Researcher: How can a nanobody grip β-strands where exposed aromatic and aliphatic side chains sit among charged and hydroxyl groups? It has to cover the greasy parts without stranding the polar ones. The target is a polymer-forming cytoskeletal protein from a Deltaproteobacteria bacterium.

The target sequence is: MRFWKKNSHSNHGATSVIDHGCDAQGRLSFVGTVAMNGKFQGEVFSADTLYLGAHGEIEAEVRVTVGIISGEVKGNITGGERIELSRTARIFGNIVTPVLVLEEGAVFDGQCKTSRQNGGESE

The starting nanobody is: QVQLQESGGGLVQAGGSLRLSCAASAANFSDYAMGWYRQAPGKERAAAAAAESEDRTVAADSVKGRFTISRDNAKNTVYLQMNSLKPEDTAVYYCAAFDFGDFPGTYWGQGTQVTVSS

This is the structural model for those sequences.
């Protein structure tokens, strides 16, 4: 068995950035699917998908097309298509996204606006 | 609403260069992040590069150092300079505009074909 085959089903192109134990700050921009599992402060931009792991902590303005959040975010999140909050997610700030998925157990302390391109605002 | 039109594609020999252009019809073009995506035969569409602003750009690892995205907000245009082209760069290239404002969403162009011959 080759070493890289251990992720053939679960890691479909995801790249880890700011891994467990790291503490970084600044502006993070990426394309493709990226996973964060450490601490980050500043700004996050992605044209594609962000996975924030359960131990990840972000204090940032987050602008991503799809966000799959299991960790903590302090700041505002804009999702271009969809934001999903897993049961371990803790969000302190506002979310704007066409689709918000909340799993039971997620903590969301802020306002949510789910807006459609041809519809009015909703919270 | 944003409409996007790509141009500049074509046939080029390996090692050559092409410059793609994408004209946007958009109010407040500077408010959009812009991207270039590509879809090779039999593969999913994948990002090549994105420009959040004139100063903030990122490229996929597979094209880093060879492809450069840039934008001219005064002309409502985004560019992809492609150097050192390889046959595996053969794909339909799509311009995308990303709205992260009050009504988030993505707008796509119709695509332009790039074919790199050996």
């Amino acid at each position: 068995m080759r070493f890289w085959k251990k992720n053939s089903h679960s890691n479909h192109g995801a790249t880890s950035v700011i891994d467990h134990g790291c503490d970084a700050q600044g502006r993070l921009s990426f394309v493709g699917t990226v996973a964060m599992n450490g601490k980050f402060q500043g700004e996050v931009f992605s044209a594609d998908t962000l996975y924030l792991g359960a131990h990840g902590e972000i204090e940032a303005e987050v602008r991503v097309t799809v966000g799959i959040i299991s960790g903590e975010v302090k700041g505002n999140i804009t999702g271009g298509e969809r934001i999903e909050l897993s049961r371990t997610a803790r969000i302190f700030g506002n979310i704007v996204t066409p689709v918000l998925v909340l799993e039971e157990g997620a903590v969301f302390d802020g306002q949510c606006k789910t807006s459609r391109q041809n519809g009015g605002e909703s919270e | 609403q944003v409409q996007l039109q790509e141009s500049g594609g074509g046939l080029v020999q390996a090692g050559g260069s092409l410059r793609l252009s994408c004209a946007a019809s958009a109010a407040n073009f500077s408010d959009y992040a812009m991207g270039w995506y590509r879809q090779a035969p039999g593969k999913e569409r994948a990002a090549a590069a994105a420009a959040e602003s004139e100063d903030r750009t990122v490229a996929a690892d597979s094209v880093k150092g060879r492809f450069t995205i840039s934008r001219d907000n005064a002309k409502n245009t985004v560019y992809l300079q492609m150097n050192s082209l390889k046959p595996e760069d053969t794909a339909v290239y799509y311009c995308a505009a990303f709205d992260f404002g009050d009504f988030p969403g993505t707008y796509w162009g119709q695509g332009t074909q790039v074919t790199v011959s050996s």

Modeller: All structures and binding outcomes here are computed predictions, not measurements. Numbering is sequential along each chain, without an antibody scheme.

Researcher: What do p.Phe98His, p.Asp102Glu and p.Gly105Gln do in CDR3?

Modeller: This mutant ranks better and becomes the current lead. Glu102 trades a backbone hydrogen bond with target Ser115 for a salt bridge to Lys113, plausibly through its longer reach. Gln105 hydrogen-bonds to target Gln117, while His98 meets target Ala47 more lightly than phenylalanine does. Their individual contributions cannot be separated.

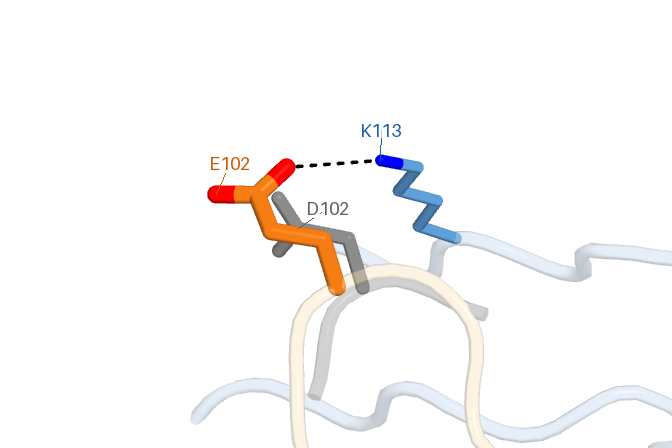
Binder p.Asp102Glu is shown with target Lys113, with the old side chain gray, the new orange and the target blue. In every panel, a dashed line is a polar contact in that particular model; the text goes by what most predictions agree on, which may be fewer bonds.

Researcher: And p.Ala33Ser in CDR1, p.Arg56Gln in CDR2 and p.Gln105His?

Modeller: The modelled interface deteriorates sharply. Gln56 removes a positive charge beside target Arg27 and hydrogen-bonds to it and Ser29. However, His105 loses the bond to target Gln117, and Ser33 brings a hydroxyl to the target's nonpolar Phe45, which may outweigh those gains.

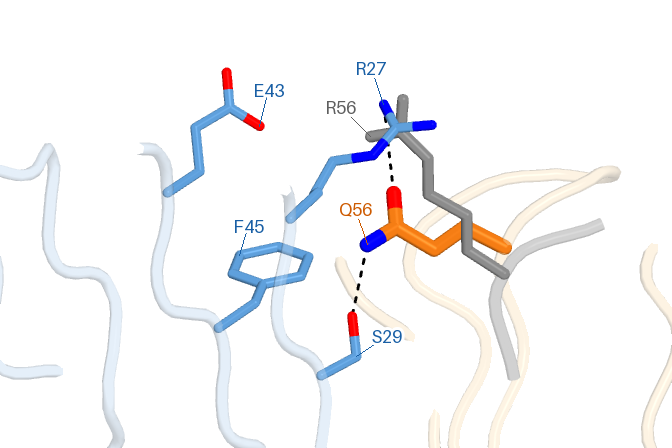
Binder p.Arg56Gln appears with target Arg27, Ser29, Glu43 and Phe45.

Researcher: What about p.Thr106Ile in CDR3?

Modeller: It is expected to enhance affinity and is carried forward. Threonine only grazes target Gly80 and Glu81, whereas isoleucine rests against both and Thr65. The larger hydrocarbon probably fills this loop surface better. Elsewhere, binder Glu52 gains a hydrogen bond to target Ser29.

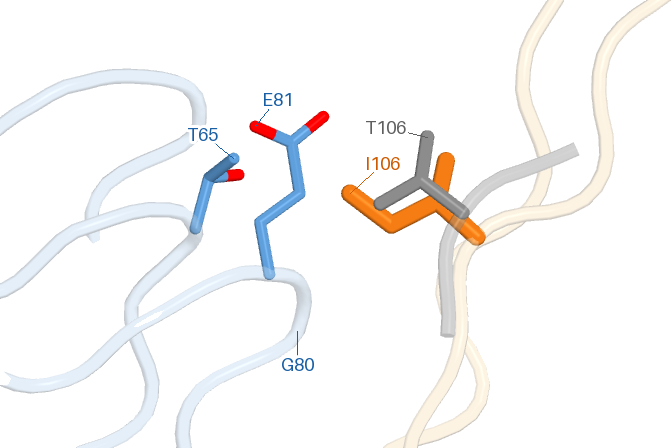
Binder p.Thr106Ile appears with target Thr65, Gly80 and Glu81.

Researcher: How do p.Glu52Met and p.Arg56Tyr fare in CDR2?

Modeller: They rank worse than the current lead. Tyr56 lies against target Arg27 and hydrogen-bonds to Ser29. Met52 still touches target Phe45 but loses glutamate's bond to Ser29, so tyrosine's new contacts apparently fall short of compensating.

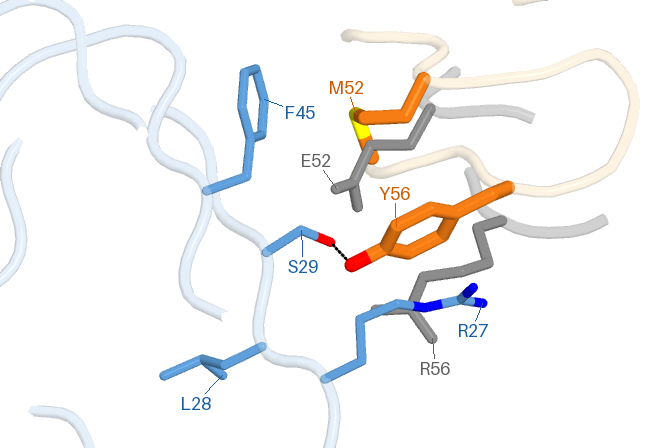
Binder p.Arg56Tyr and p.Glu52Met appear with target Arg27, Ser29 and Phe45.

Researcher: Suppose p.Ala33Ser and p.Glu52Asp accompany p.Phe100Trp in CDR3?

Modeller: That is predicted to be strongly deleterious. Ser33 and Trp100 keep their predecessors' partners, but Asp52 loses target Ser29 and Phe45. Aspartate has the same charge with one less methylene, suggesting that reach matters, though any of the three could contribute.

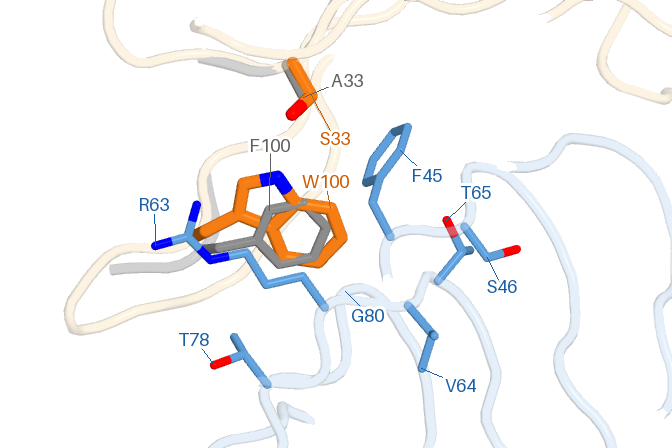
Binder p.Phe100Trp and p.Ala33Ser appear with target Phe45, Arg63, Val64 and Thr78.

Researcher: And p.Ala33Trp alone?

Modeller: It is predicted to diminish binding greatly. Tryptophan touches target Phe45, as alanine does, but binder Glu52 loses both Phe45 and Ser29 of the target. The bulky indole probably crowds its neighbour out.

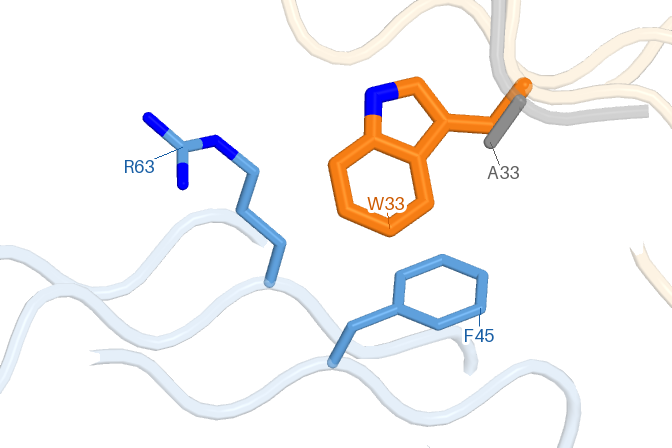
Binder p.Ala33Trp is drawn beside target Phe45 and Arg63.

Researcher: What follows from p.Val58Ala in CDR2 with p.Phe100Pro?

Modeller: This mutant ranks far worse. Phe100 spans target Phe45, Arg63, Val64 and Thr78, while proline merely brushes Arg63. Ala58 keeps target Phe30 but loses Ser29. Both mutations remove nonpolar surface, which likely leaves the strands poorly covered.

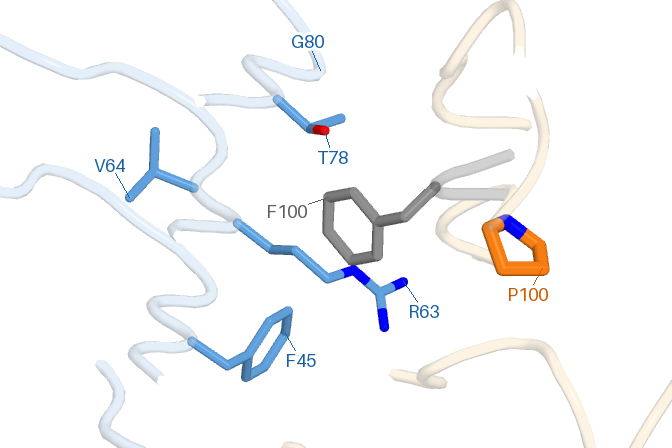
Binder p.Phe100Pro appears with target Phe45, Arg63, Val64 and Thr78.

Researcher: How about p.Glu52Gln and p.Val58Leu, with p.Pro104Ile in CDR3?

Modeller: They are expected to reduce affinity substantially. In the current lead, Pro104 sits against target Thr78 and Val96, and its ring may steady the loop. The mutant cannot be placed reliably, so its contacts offer no explanation.

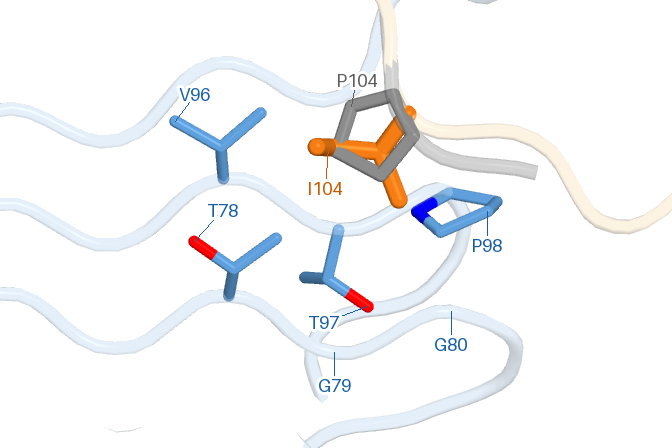
Binder p.Pro104Ile is drawn with target Thr78, Val96 and Pro98.

Researcher: And p.Phe100Gln with p.Ile106Arg?

Modeller: The pair ranks far worse. Its binding geometry is uncertain, but both mutations put polar groups where hydrophobic side chains cover the target, around Val64 and Thr65 respectively. Losing that cover is a plausible cause.

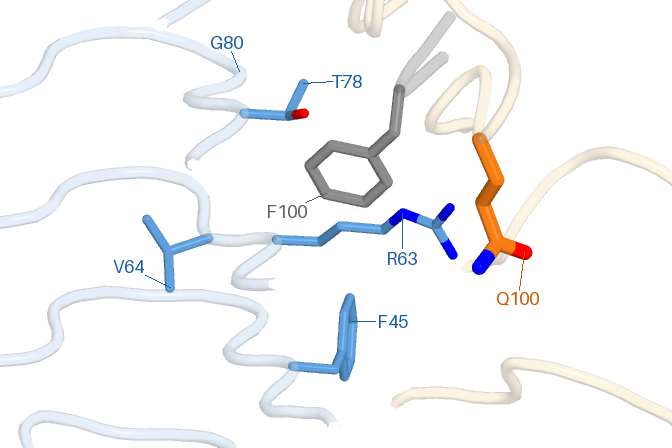
Binder p.Phe100Gln is overlaid on the earlier design's pose, with target Phe45, Arg63, Val64 and Thr78.

Researcher: What of p.Glu52Tyr, with p.Gly101Glu and p.Pro104Ile in CDR3?

Modeller: Predicted binding diminishes steeply, again without a dependable placement. Gly101 and Pro104 both lie by target Thr78 and Val96 in the current lead. Replacing flexible glycine and rigid proline might reshape the loop, but that is conjecture.

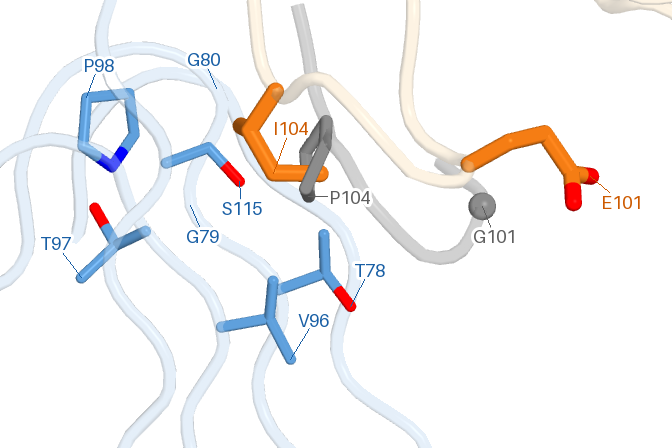
Binder p.Pro104Ile and p.Gly101Glu appear with target Thr78, Val96 and Ser115.

Researcher: What does p.Arg56Tyr do by itself?

Modeller: It is predicted to be deleterious. Tyrosine keeps contact with target Arg27 and removes the like-charge pairing, while binder Glu52 gains a salt bridge to that arginine. These changes look favorable, so the contacts do not explain the result.

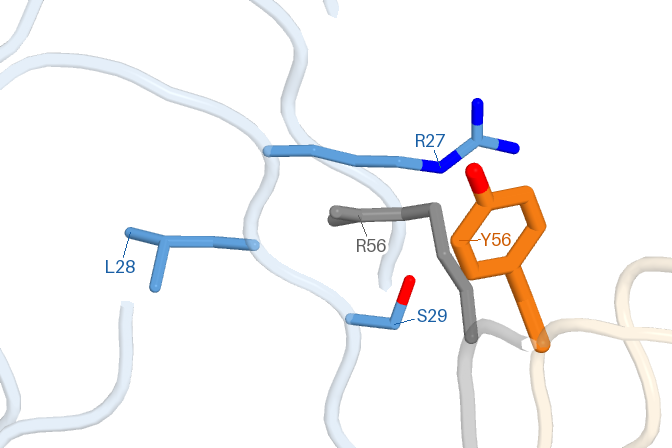
Binder p.Arg56Tyr is shown with target Arg27, Leu28 and Ser29.

Researcher: And p.Ala33Leu, p.Val58Phe and p.His98Phe together?

Modeller: The modelled interface deteriorates severely. Target Phe45 loses steady contact with binder positions 33, 50 and 52. Phe58 gives up target Phe30, and Phe98 only skims target Ala47. Added bulk seems to spoil the fit.

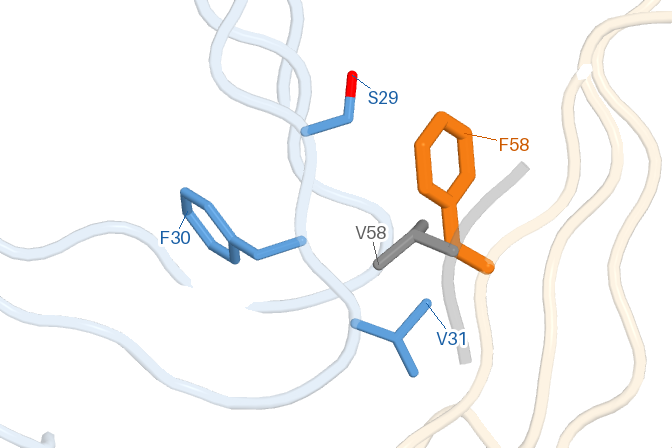
Binder p.Val58Phe appears with target Ser29, Phe30 and Val31.

Researcher: What happens with the reversion p.Gln105Gly?

Modeller: It ranks worse. In the current lead, Gln105 no longer bonds to target Gln117 and only grazes Gly80, while glycine grazes both. Contacts explain little here, although glycine may loosen the loop.

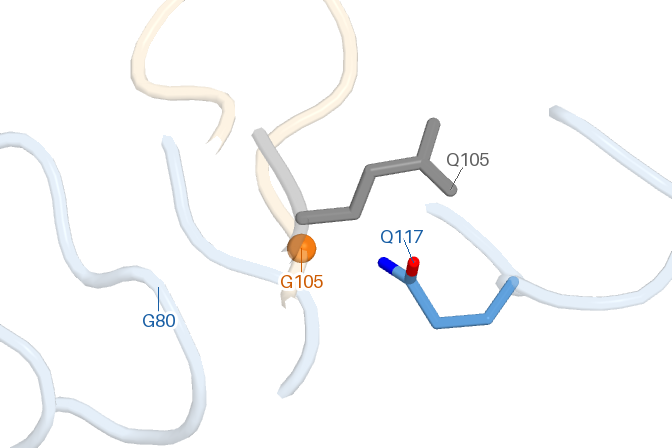
Binder p.Gln105Gly is drawn with target Gly80 and Gln117.

Researcher: How do p.Gly101Pro and p.Phe103Tyr affect CDR3?

Modeller: A large reduction in affinity is expected. Position 101 loses its light contacts with target Thr78 and Val96, and position 103 with Ser115. Binder Glu102 also loses its salt bridge to target Lys113, perhaps because proline redirects the backbone.

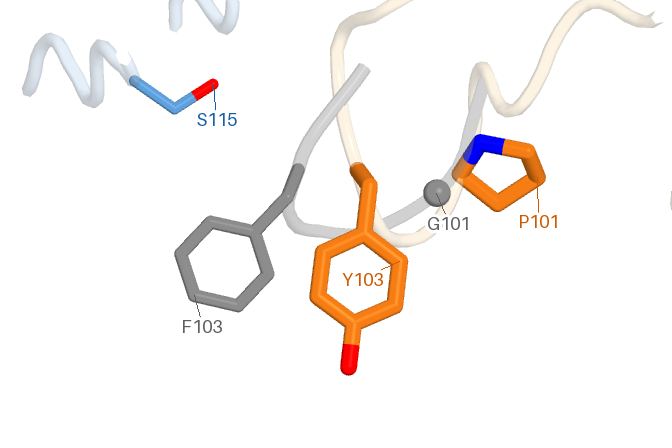
Binder p.Phe103Tyr and p.Gly101Pro appear with target Ser115.

Researcher: What about p.Ala33Phe, p.Phe100Trp and p.Glu102Ile?

Modeller: This mutant ranks far worse. Phe33 reaches beyond target Phe45 to Ser46 and Ala47, but binder Ala50 loses that ring. Trp100 adds no partners, and uncharged Ile102 cannot form the salt bridge to target Lys113. No single mutation can be blamed.

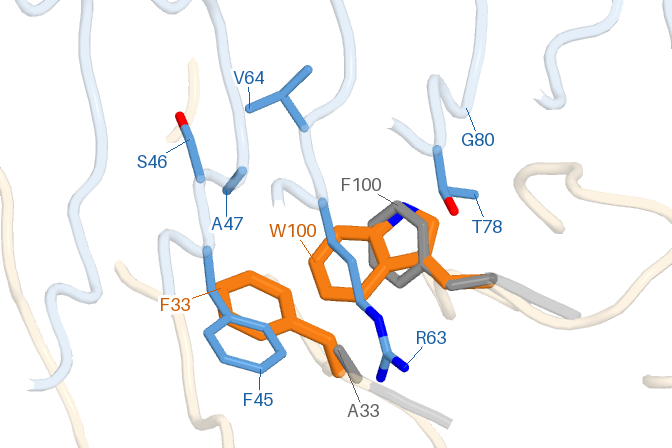
Binder p.Phe100Trp and p.Ala33Phe appear with target Phe45, Ser46, Ala47 and Arg63.

Researcher: And p.Ala33Pro with p.Phe103Arg?

Modeller: They are predicted to boost binding, and both are kept. Compact Pro33 preserves contact with target Phe45. Where Phe103 only brushes target Ser115, Arg103 forms a salt bridge with target Glu123. Charge pairing may suit this polar stretch, though proline could also contribute.

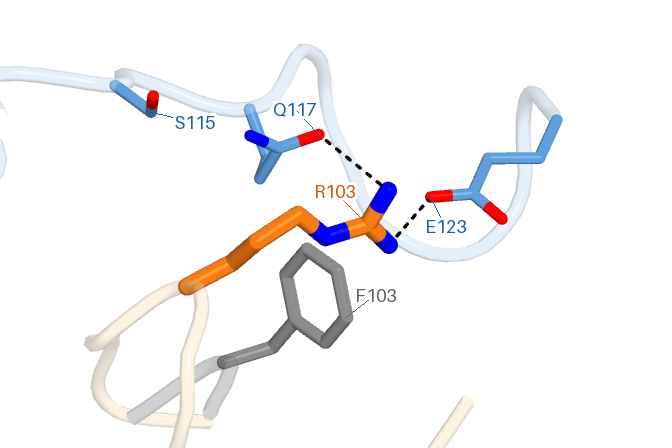
Binder p.Phe103Arg is shown with target Ser115, Gln117 and Glu123.

Researcher: Which design is best overall?

Modeller: That mutant, which ranks far better than the start and has a confidently predicted interface. It carries p.Ala33Pro, p.Phe98His, p.Asp102Glu, p.Phe103Arg, p.Gly105Gln and p.Thr106Ile.

Its sequence is: QVQLQESGGGLVQAGGSLRLSCAASAANFSDYPMGWYRQAPGKERAAAAAAESEDRTVAADSVKGRFTISRDNAKNTVYLQMNSLKPEDTAVYYCAAHDFGERPQIYWGQGTQVTVSS

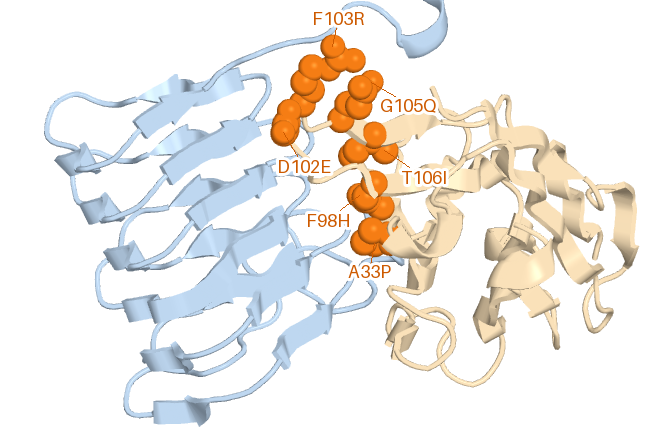
The whole complex shows the target in pale blue and the binder in pale orange, with side chains changed from the start as orange spheres.

Researcher: What does this target want from a binder?

Modeller: The predictions favor close-fitting nonpolar cover. Binder Phe100 spans target Phe45, Arg63, Val64 and Thr78, with compact Pro33 and Ala50 also against Phe45. Val58 meets target Phe30, Pro104 covers target Thr78 and Val96, and Ile106 covers target Thr65, Gly80 and Glu81.

Around these, they favor polar side chains with reach: Glu52 for target Ser29 and Arg63, and Arg103 for target Glu123. Glu102 stays, though its salt bridge is not among the final contacts. Arginine outranks tyrosine at binder position 56, and glutamine outranks glycine at 105, for unclear reasons.

They disfavor bulk at binder position 33, most clearly tryptophan. Combined mutants also argue, less directly, against replacing the binder's Glu52, Val58, Phe100, Gly101 or Pro104.